Nanobody substitutions against an OmpA-like domain

The target is an OmpA-like domain-containing protein from Alphaproteobacteria.

Target sequence: MAAILKQVSSTIPDDVSWVLRVDGHTDNTPLSGNGPFSDNWQLSQARALAVVKHLIRKQGVEPSHLAANGFGQYQPIRSGREDADLAINRRIELFITPK

Starting nanobody sequence: QVQLQESGGGLVQPGGSLTLSCAASGYTDNILMYGWFRQAPGKENEGVAAIGVDDDDTTYADSVKGRFTISRDNAKDTVYLRMNSLKPEDTAIYYCASDRFDFGTLRFTDYWGQGTQVTVSS

Predicted complex (target, then binder):
């Protein structure tokens, strides 16, 4: 992953503004509201941010090329409620985009 | 697979302190967050605290802010919950959990310990 980003940055002109968007998603299991993350919006945001921090610290990605977003439970790619369906929705999606 | 083992629970008087430990083993490299959860008798499981692995950033439930502290050992495989000013309502089974990220599938998998009992009574 970091190697791909390093190759992208070497081929894009320095004056072109780009980010890797890190988009977090949850399944539709409700959170209690009493914990450190009050809902699936906050959880999805926290997961995206955790991935961003890992890319910076462990893979040397430049922070100026990263953005973290949370989408809560509302962008599912599976509609079922079986364990396998929920697991697929608990995910990150990655996009390279202009700032 | 990730295994989590809690320890340090017990009986304590109100106002007392305990420190819980959670030892992680197995494929721990891509755990990005740890958390402590608790379940009191007849109640739903609730989150207590979370810590980010890469920067030790901490987040707490409102009910424990100022009393509980989550931390990690420098070796990165042990998580702690220091509990001060304990109250009867803190009585619960406390679970350690981890949120592991797979960079191949871009999915999270959570792993849970078996729990440790904390009882606060006079």
């Amino acid at each position: 992953m970091a190697a791909i980003l390093k190759q992208v940055s070497s081929t894009i002109p320095d004056d072109v503004s780009w980010v890797l968007r890190v988009d977090g998603h949850t399944d539709n299991t409700p959170l209690s509201g009493n914990g450190p993350f009050s809902d699936n919006w906050q959880l999805s945001q926290a997961r995206a941010l955790a991935v961003v921090k890992h890319l910076i610290r462990k893979q040397g990605v430049e922070p100026s090329h990263l953005a973290a977003n949370g989408f809560g439970q509302y962008q599912p790619i599976r509609s079922g409620r079986e364990d396998a369906d929920l697991a697929i929705n608990r995910r990150i999606e990655l996009f390279i985009t202009p700032k | 697979q990730v295994q989590l083992q809690e320890s340090g629970g017990g009986l304590v008087q109100p106002g007392g302190s305990l420190t819980l430990s959670c030892a992680a083993s197995g494929y721990t490299d891509n755990i990005l967050m740890y958390g402590w959860f608790r379940q009191a008798p007849g109640k739903e499981n609730e989150g207590v605290a979370a810590i980010g692995v890469d920067d030790d950033d901490t987040t707490y439930a409102d009910s424990v802010k100022g009393r509980f502290t989550i931390s990690r050992d420098n070796a990165k495989d042990t998580v702690y919950l220091r509990m001060n000013s304990l109250k009867p309502e803190d009585t619960a089974i406390y679970y350690c959990a981890s949120d592991r990220f797979d960079f191949g599938t871009l999915r999270f998998t959570d792993y849970w310990g078996q729990g440790t009992q904390v009882t606060v009574s006079s």

All structures and binding effects described here come from calculation rather than experiment.

Q: With the starting nanobody as the reference, what does N30D+L32D in CDR1 do?

A: Computed binding goes down sharply. In the reference, Leu32 rests against the target's helical residues Ala50, Val51 and His54, while Asn30 grazes that histidine. The variant cannot be placed reliably, so its contacts are unknown. Burying a charge where leucine sat is a plausible cost.

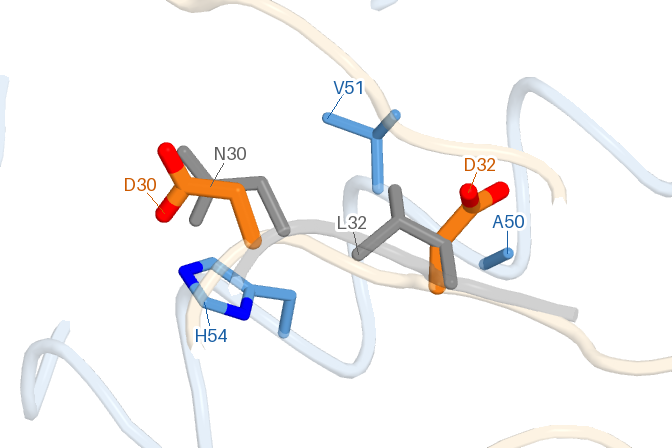
N30D+L32D near target Ala50, Val51 and His54, with old side chains gray, new ones orange and target residues blue. Each close-up shows one of several predicted models, with close polar atoms joined by dashes; the text goes by what most predictions agree on, which may be fewer bonds.

Q: How does N30I+L32S fare at the same positions?

A: It scores below the reference. Ile30 makes fuller contact with target His54, but the small, polar Ser32 only brushes target Ala50. The binder also loses Asp54's hydrogen bond to target His54 and Asp57's salt bridge to target Lys53. The gain at position 30 apparently cannot replace the leucine's coverage of the helix.

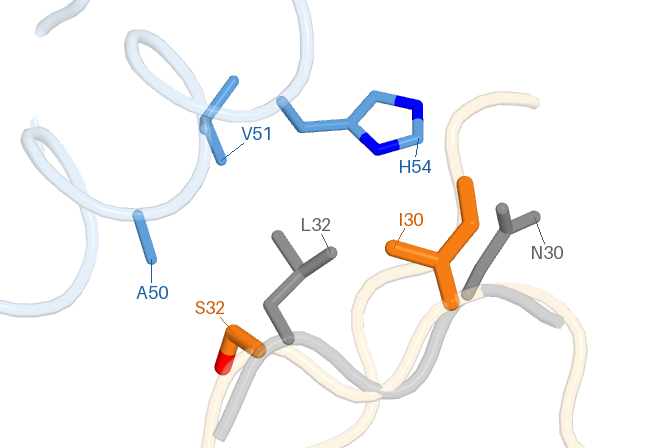
N30I+L32S beside target Ala50, Val51 and His54.

Q: What happens with D54E+F108A, in CDR2 and CDR3?

A: Predicted binding is weaker. Glu54 keeps the hydrogen bonds to target His54 and Arg57, though its packing shifts toward target Lys58. Phe108 lies against target Arg47, Val51 and Ile92 and bonds backbone to backbone with target Arg90, whereas Ala108 only skims target Arg90 and Arg91. Losing the ring is the likelier cause, although neither substitution is tested alone.

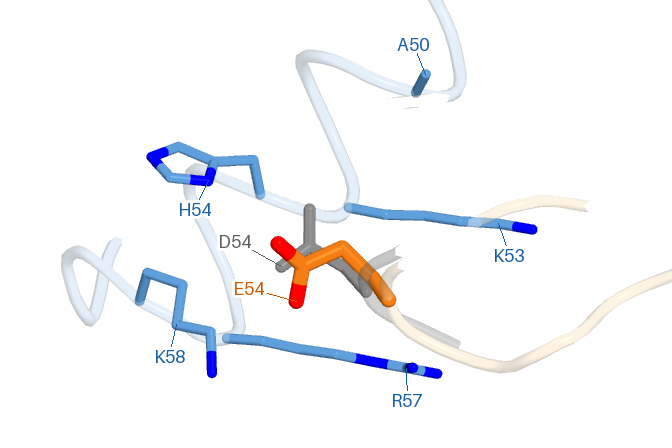
D54E with target Ala50, Lys53, His54, Arg57 and Lys58.

Q: What is the effect of G104N+F108Y in CDR3?

A: Computed binding goes up, and this variant becomes the reference. Tyr108 retains the contacts with target Arg47 and Ile92 and the backbone bond to target Arg90. It gives up target Val51 but adds a hydrogen bond to the backbone of target Arg47. Position 104 has no lasting contact before or after, which suggests, without proving, that the tyrosine hydroxyl is responsible.

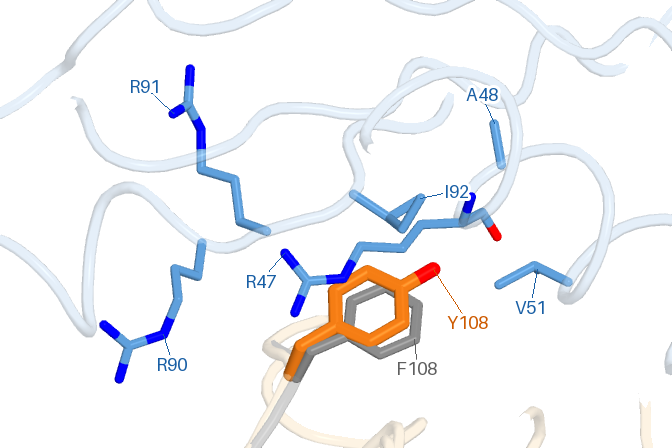
F108Y among target Arg47, Ala48, Val51, Arg90, Arg91 and Ile92.

Q: How does D29S+D55W, in CDR1 and CDR2, compare?

A: It is superior by the score, and both substitutions carry forward. Asp55 forms a salt bridge with target Lys53. Trp55 gives that up but lies against both the lysine and target Ile56. A broad ring can cover the hydrocarbon part of a lysine, which may be worth more than an exposed charge pair. Neither aspartate nor serine at position 29 engages the target steadily.

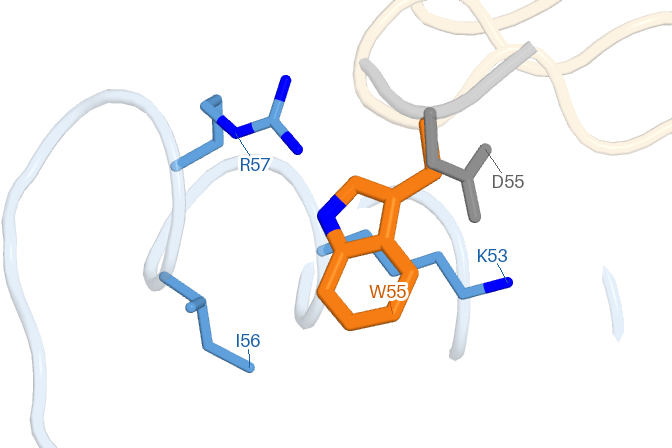
D55W beside target Lys53, Ile56 and Arg57.

Q: What comes of T59M+Y108W, in CDR2 and CDR3?

A: Predicted binding is about the same, so the reference stays. Thr59 touches the target loop at Pro36 and Phe37, while Met59 keeps only the latter. Trp108 reaches target Val51 but lacks tyrosine's hydrogen bond to target Arg47. Gains and losses may cancel, and the site seems to have room for a larger ring.

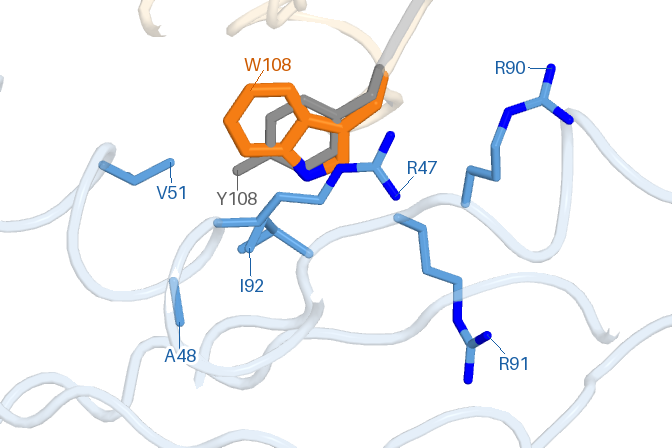
Y108W among target Arg47, Ala48, Val51, Arg90, Arg91 and Ile92.

Q: And G52F+F103L, in the same two loops?

A: The calculation favors it, making it the new reference. Where Gly52 has no stable contact, Phe52 meets target Phe37 and Ala46, plausibly filling a nonpolar gap. Leu103 trades phenylalanine's contacts with target Met1 and His54 for target Ala2, Leu55 and Gln59. Elsewhere in the binder, Asn30 gains a hydrogen bond to target His54, Trp55 shifts from target Ile56 to Leu49, and Asp57 loses its salt bridge. Either substitution could supply the benefit.

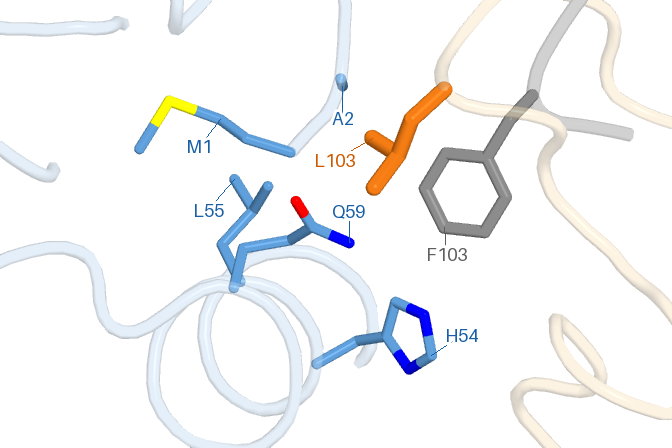
F103L with target Met1, Ala2, His54, Leu55 and Gln59.

Q: What does L32E+F52M do in CDR1 and CDR2?

A: Predicted binding is much weaker. Glu32 holds none of leucine's contacts with target Ala50, Val51 and His54, and Met52 keeps target Ala46 but loses target Phe37. Salt bridges gained by binder Asp57 and Asp99 do not make up the difference. As before, this largely nonpolar patch of helix appears unsuited to a polar residue at position 32.

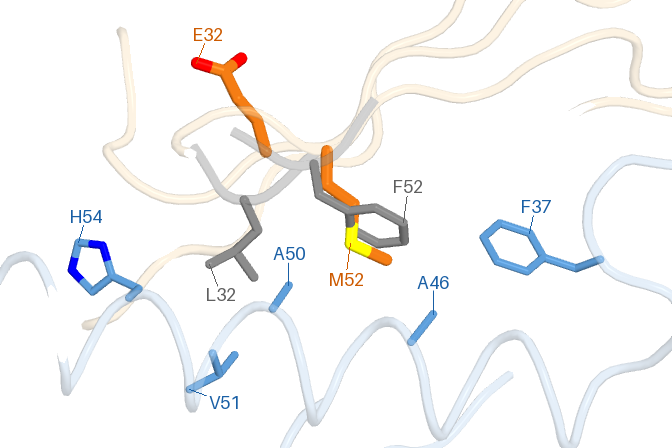
L32E+F52M near target Phe37, Ala46, Ala50, Val51 and His54.

Q: Where does L32M+F101Y, in CDR1 and CDR3, land?

A: It scores far below the reference. Met32 still touches target Ala50 and His54 but loses target Val51. Tyr101 keeps phenylalanine's contacts with target Val51 and Ile92 but loses target Leu94. Hydrogen bonds from binder Asn30 to target His54 and from binder Asp54 to target Arg57 also disappear. Both substitutions are chemically mild, so exact shape may matter here.

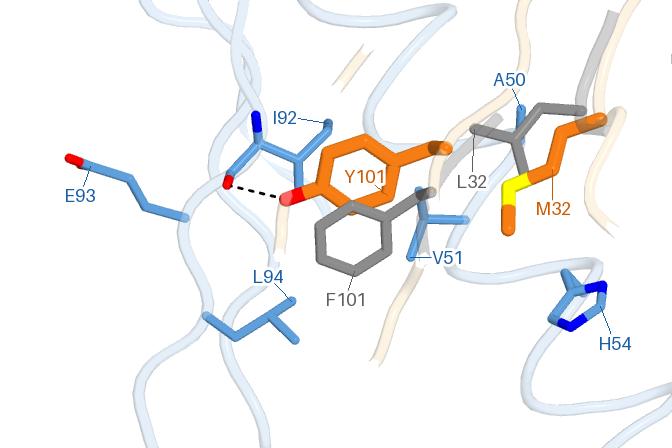
L32M+F101Y with target Ala50, Val51, His54, Ile92, Glu93 and Leu94.

Q: What follows from A50K+F101V, in CDR2 and CDR3?

A: Computed binding drops steeply. Phe101 spans the target's helix and strand, touching Val51, Ile92 and Leu94, while the shorter Val101 scarcely reaches target Ile92. Lys50 keeps alanine's contact with target Phe37, but binder Thr59 loses that neighbor and its hydrogen bond to target Pro36. Both an emptied hydrophobic site and crowding by the lysine could contribute.

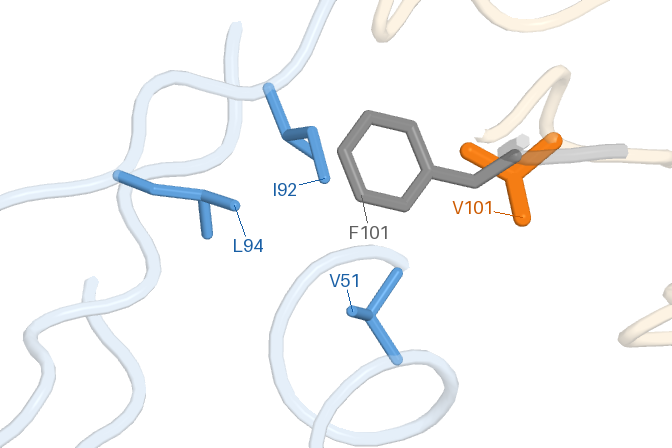
F101V beside target Val51, Ile92 and Leu94.

Q: How does the calculation treat F52M+Y108K?

A: The variant is strongly disfavored. In the reference, Phe52 meets target Phe37 and Ala46, and Tyr108 nestles among target Arg47, Arg90, Arg91 and Ile92. No trustworthy bound arrangement emerges for the variant, so there are no new contacts to compare. Repulsion between lysine and those arginines is a reasonable guess.

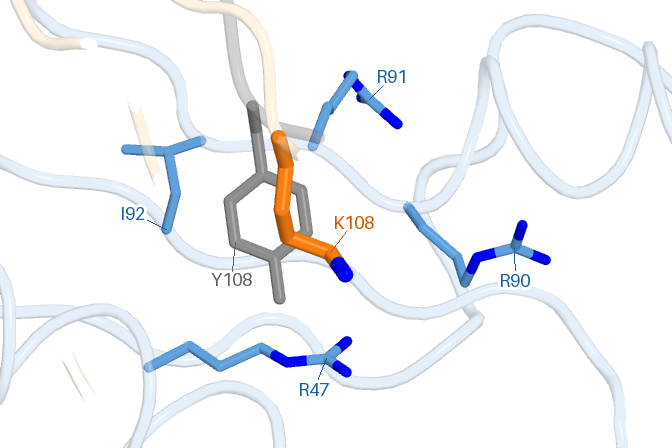
Y108K among target Arg47, Arg90, Arg91 and Ile92.

Q: What about D54E+L103D?

A: It is far inferior by the score. Glu54 forms a salt bridge with target Lys58 but drops aspartate's hydrogen bond to target His54 and its close fit along the helix. Asp103 hydrogen-bonds to target His54 and Gln59 while giving up the nonpolar contacts with target Ala2 and Leu55. The new polar bonds may not repay the lost packing and the cost of taking a charge out of water.

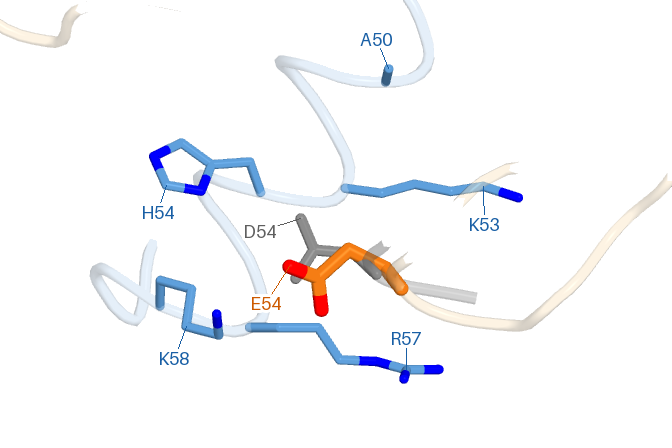
D54E alongside target Ala50, Lys53, His54, Arg57 and Lys58.

Q: How does V53I+D110Y, in CDR2 and CDR3, turn out?

A: Predicted binding is far weaker. Asp110 pairs its charge with target Arg90, whereas the neutral Tyr110 merely grazes target Arg47. Val53 has only a faint contact with target Arg57, and Ile53 has none that persists. The lost salt bridge is a likely contributor, though binder Asn30 and Trp55 also lose contacts with the target helix.

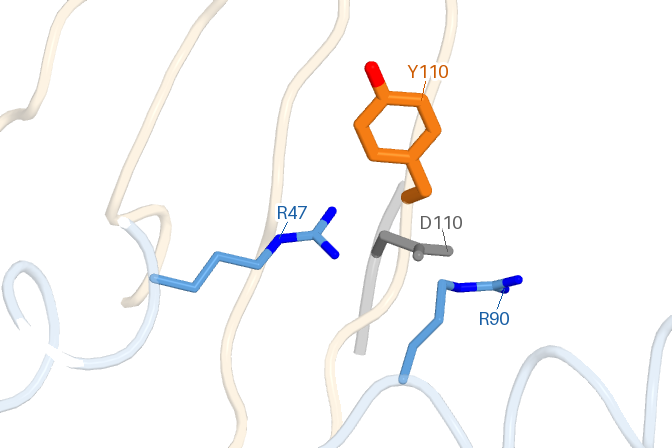
D110Y near target Arg47 and Arg90.

Q: What results from L106S+Y108V in CDR3?

A: Computed binding goes down by a wide margin. Ser106 makes a backbone hydrogen bond with target Ile92, where Leu106 only brushes the strand. Val108, however, loses the hydrogen bond to target Arg47 and hardly reaches the residues that surround the tyrosine. This echoes the alanine variant and suggests that position 108 needs a large ring.

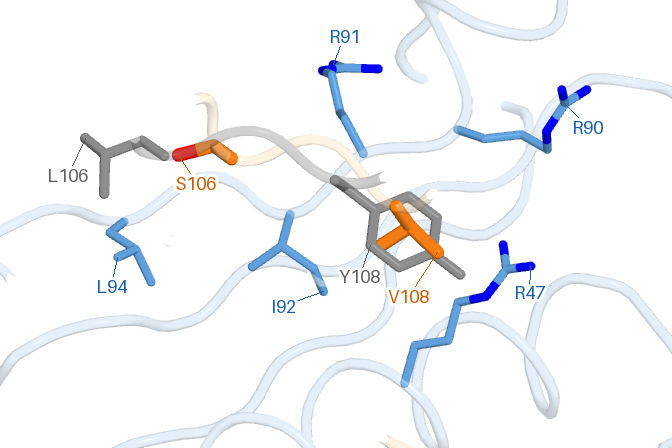
L106S+Y108V with target Arg47, Arg90, Arg91, Ile92 and Leu94.

Q: What happens when L103F+Y108F restores two starting residues?

A: The variant scores far below the reference. Phe103 returns to target Met1 and His54, leaving target Ala2, Leu55 and Gln59. Phe108 bonds to the backbone of target Arg90 but has no hydroxyl to offer target Arg47. Binder Phe52 also loses target Phe37. This supports keeping Leu103 and Tyr108 together, without showing which matters more.

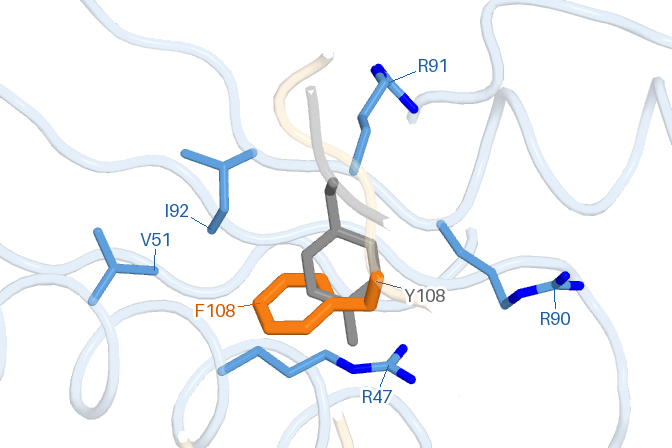
Y108F among target Arg47, Val51, Arg90, Arg91 and Ile92.

Q: How does T59V+L106I, in CDR2 and CDR3, perform?

A: The calculation disfavors it heavily. Valine resembles threonine in shape and still touches target Pro36 and Phe37, but without a hydroxyl it loses the hydrogen bond to the proline's backbone. Ile106 sits more firmly against target Leu94 than leucine does. Binder Asn30 loses its bond to target His54, and binder Asp62 its packing against target Asn34. The missing hydroxyl may matter, but the contacts do not fully explain so large a drop.

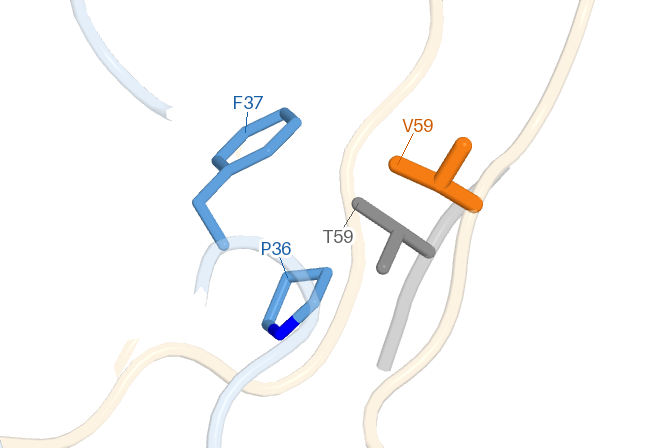
T59V beside target Pro36 and Phe37.

Q: What is the effect of L106E+D110V in CDR3?

A: Predicted binding is much weaker. Glu106 leans on target Leu94, bringing a charge to a nonpolar spot that leucine touches lightly. Val110 cannot form the salt bridge to target Arg90, and binder Tyr108 loses that arginine too. Binder Asp99 gains a salt bridge to target Arg47, yet the result again suggests that the charge on Asp110 is useful.

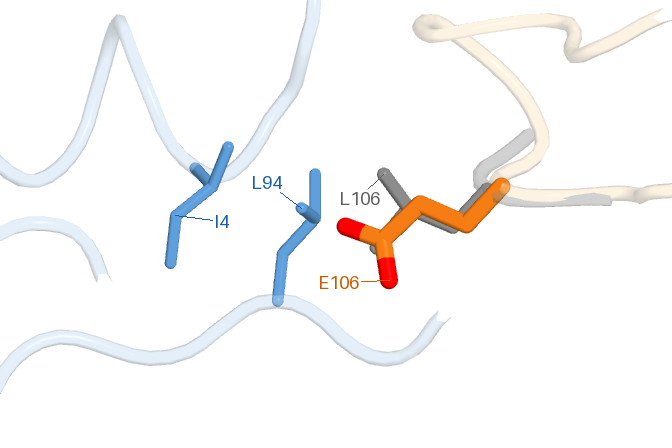
L106E near target Ile4 and Leu94.

Q: Which design is best overall?

A: It is the reference carrying D29S+G52F+D55W+F103L+G104N+F108Y. Its predicted binding is far stronger than that of the starting nanobody, and its interface is modelled with confidence.

Final sequence: QVQLQESGGGLVQPGGSLTLSCAASGYTSNILMYGWFRQAPGKENEGVAAIFVDWDDTTYADSVKGRFTISRDNAKDTVYLRMNSLKPEDTAIYYCASDRFDLNTLRYTDYWGQGTQVTVSS

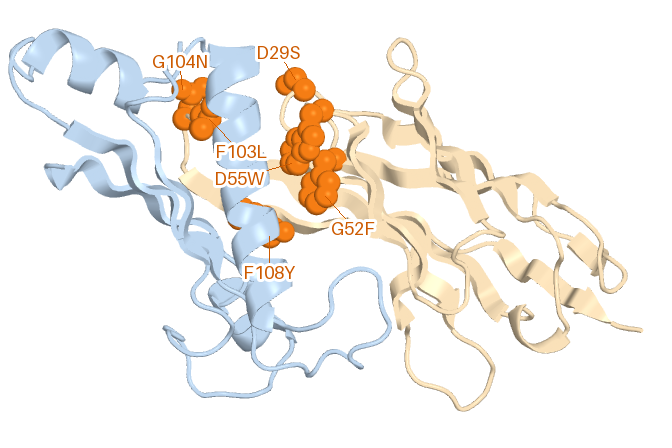
The whole final complex, with the target pale blue, the binder pale orange and side chains that differ from the start as orange spheres.

Q: What does this target want from a binder?

A: The predictions favor well-fitted nonpolar side chains across the target's helix and strand. On the binder, these are Leu32 against target Ala50, Val51 and His54, Phe52 by target Phe37 and Ala46, Trp55 along target Leu49 and Lys53, Phe101 across target Val51, Ile92 and Leu94, and Leu103 by target Leu55. Position 108 suits a large aromatic ring among the target's arginines, with tyrosine adding a hydrogen bond.

Around that core, the predictions favor short polar side chains with specific partners: Asp54 with target His54, Thr59 with the backbone of target Pro36, and Asp110 with target Arg90. They disfavor variants with polar residues at binder position 32, small side chains at 101 or 108, lysine at 50 or 108, acids at 103 or 106, glutamate at 54, or no negative charge at 110. Because the substitutions come in pairs, each single-position preference is an inference, best supported at 32 and 108, where several variants agree.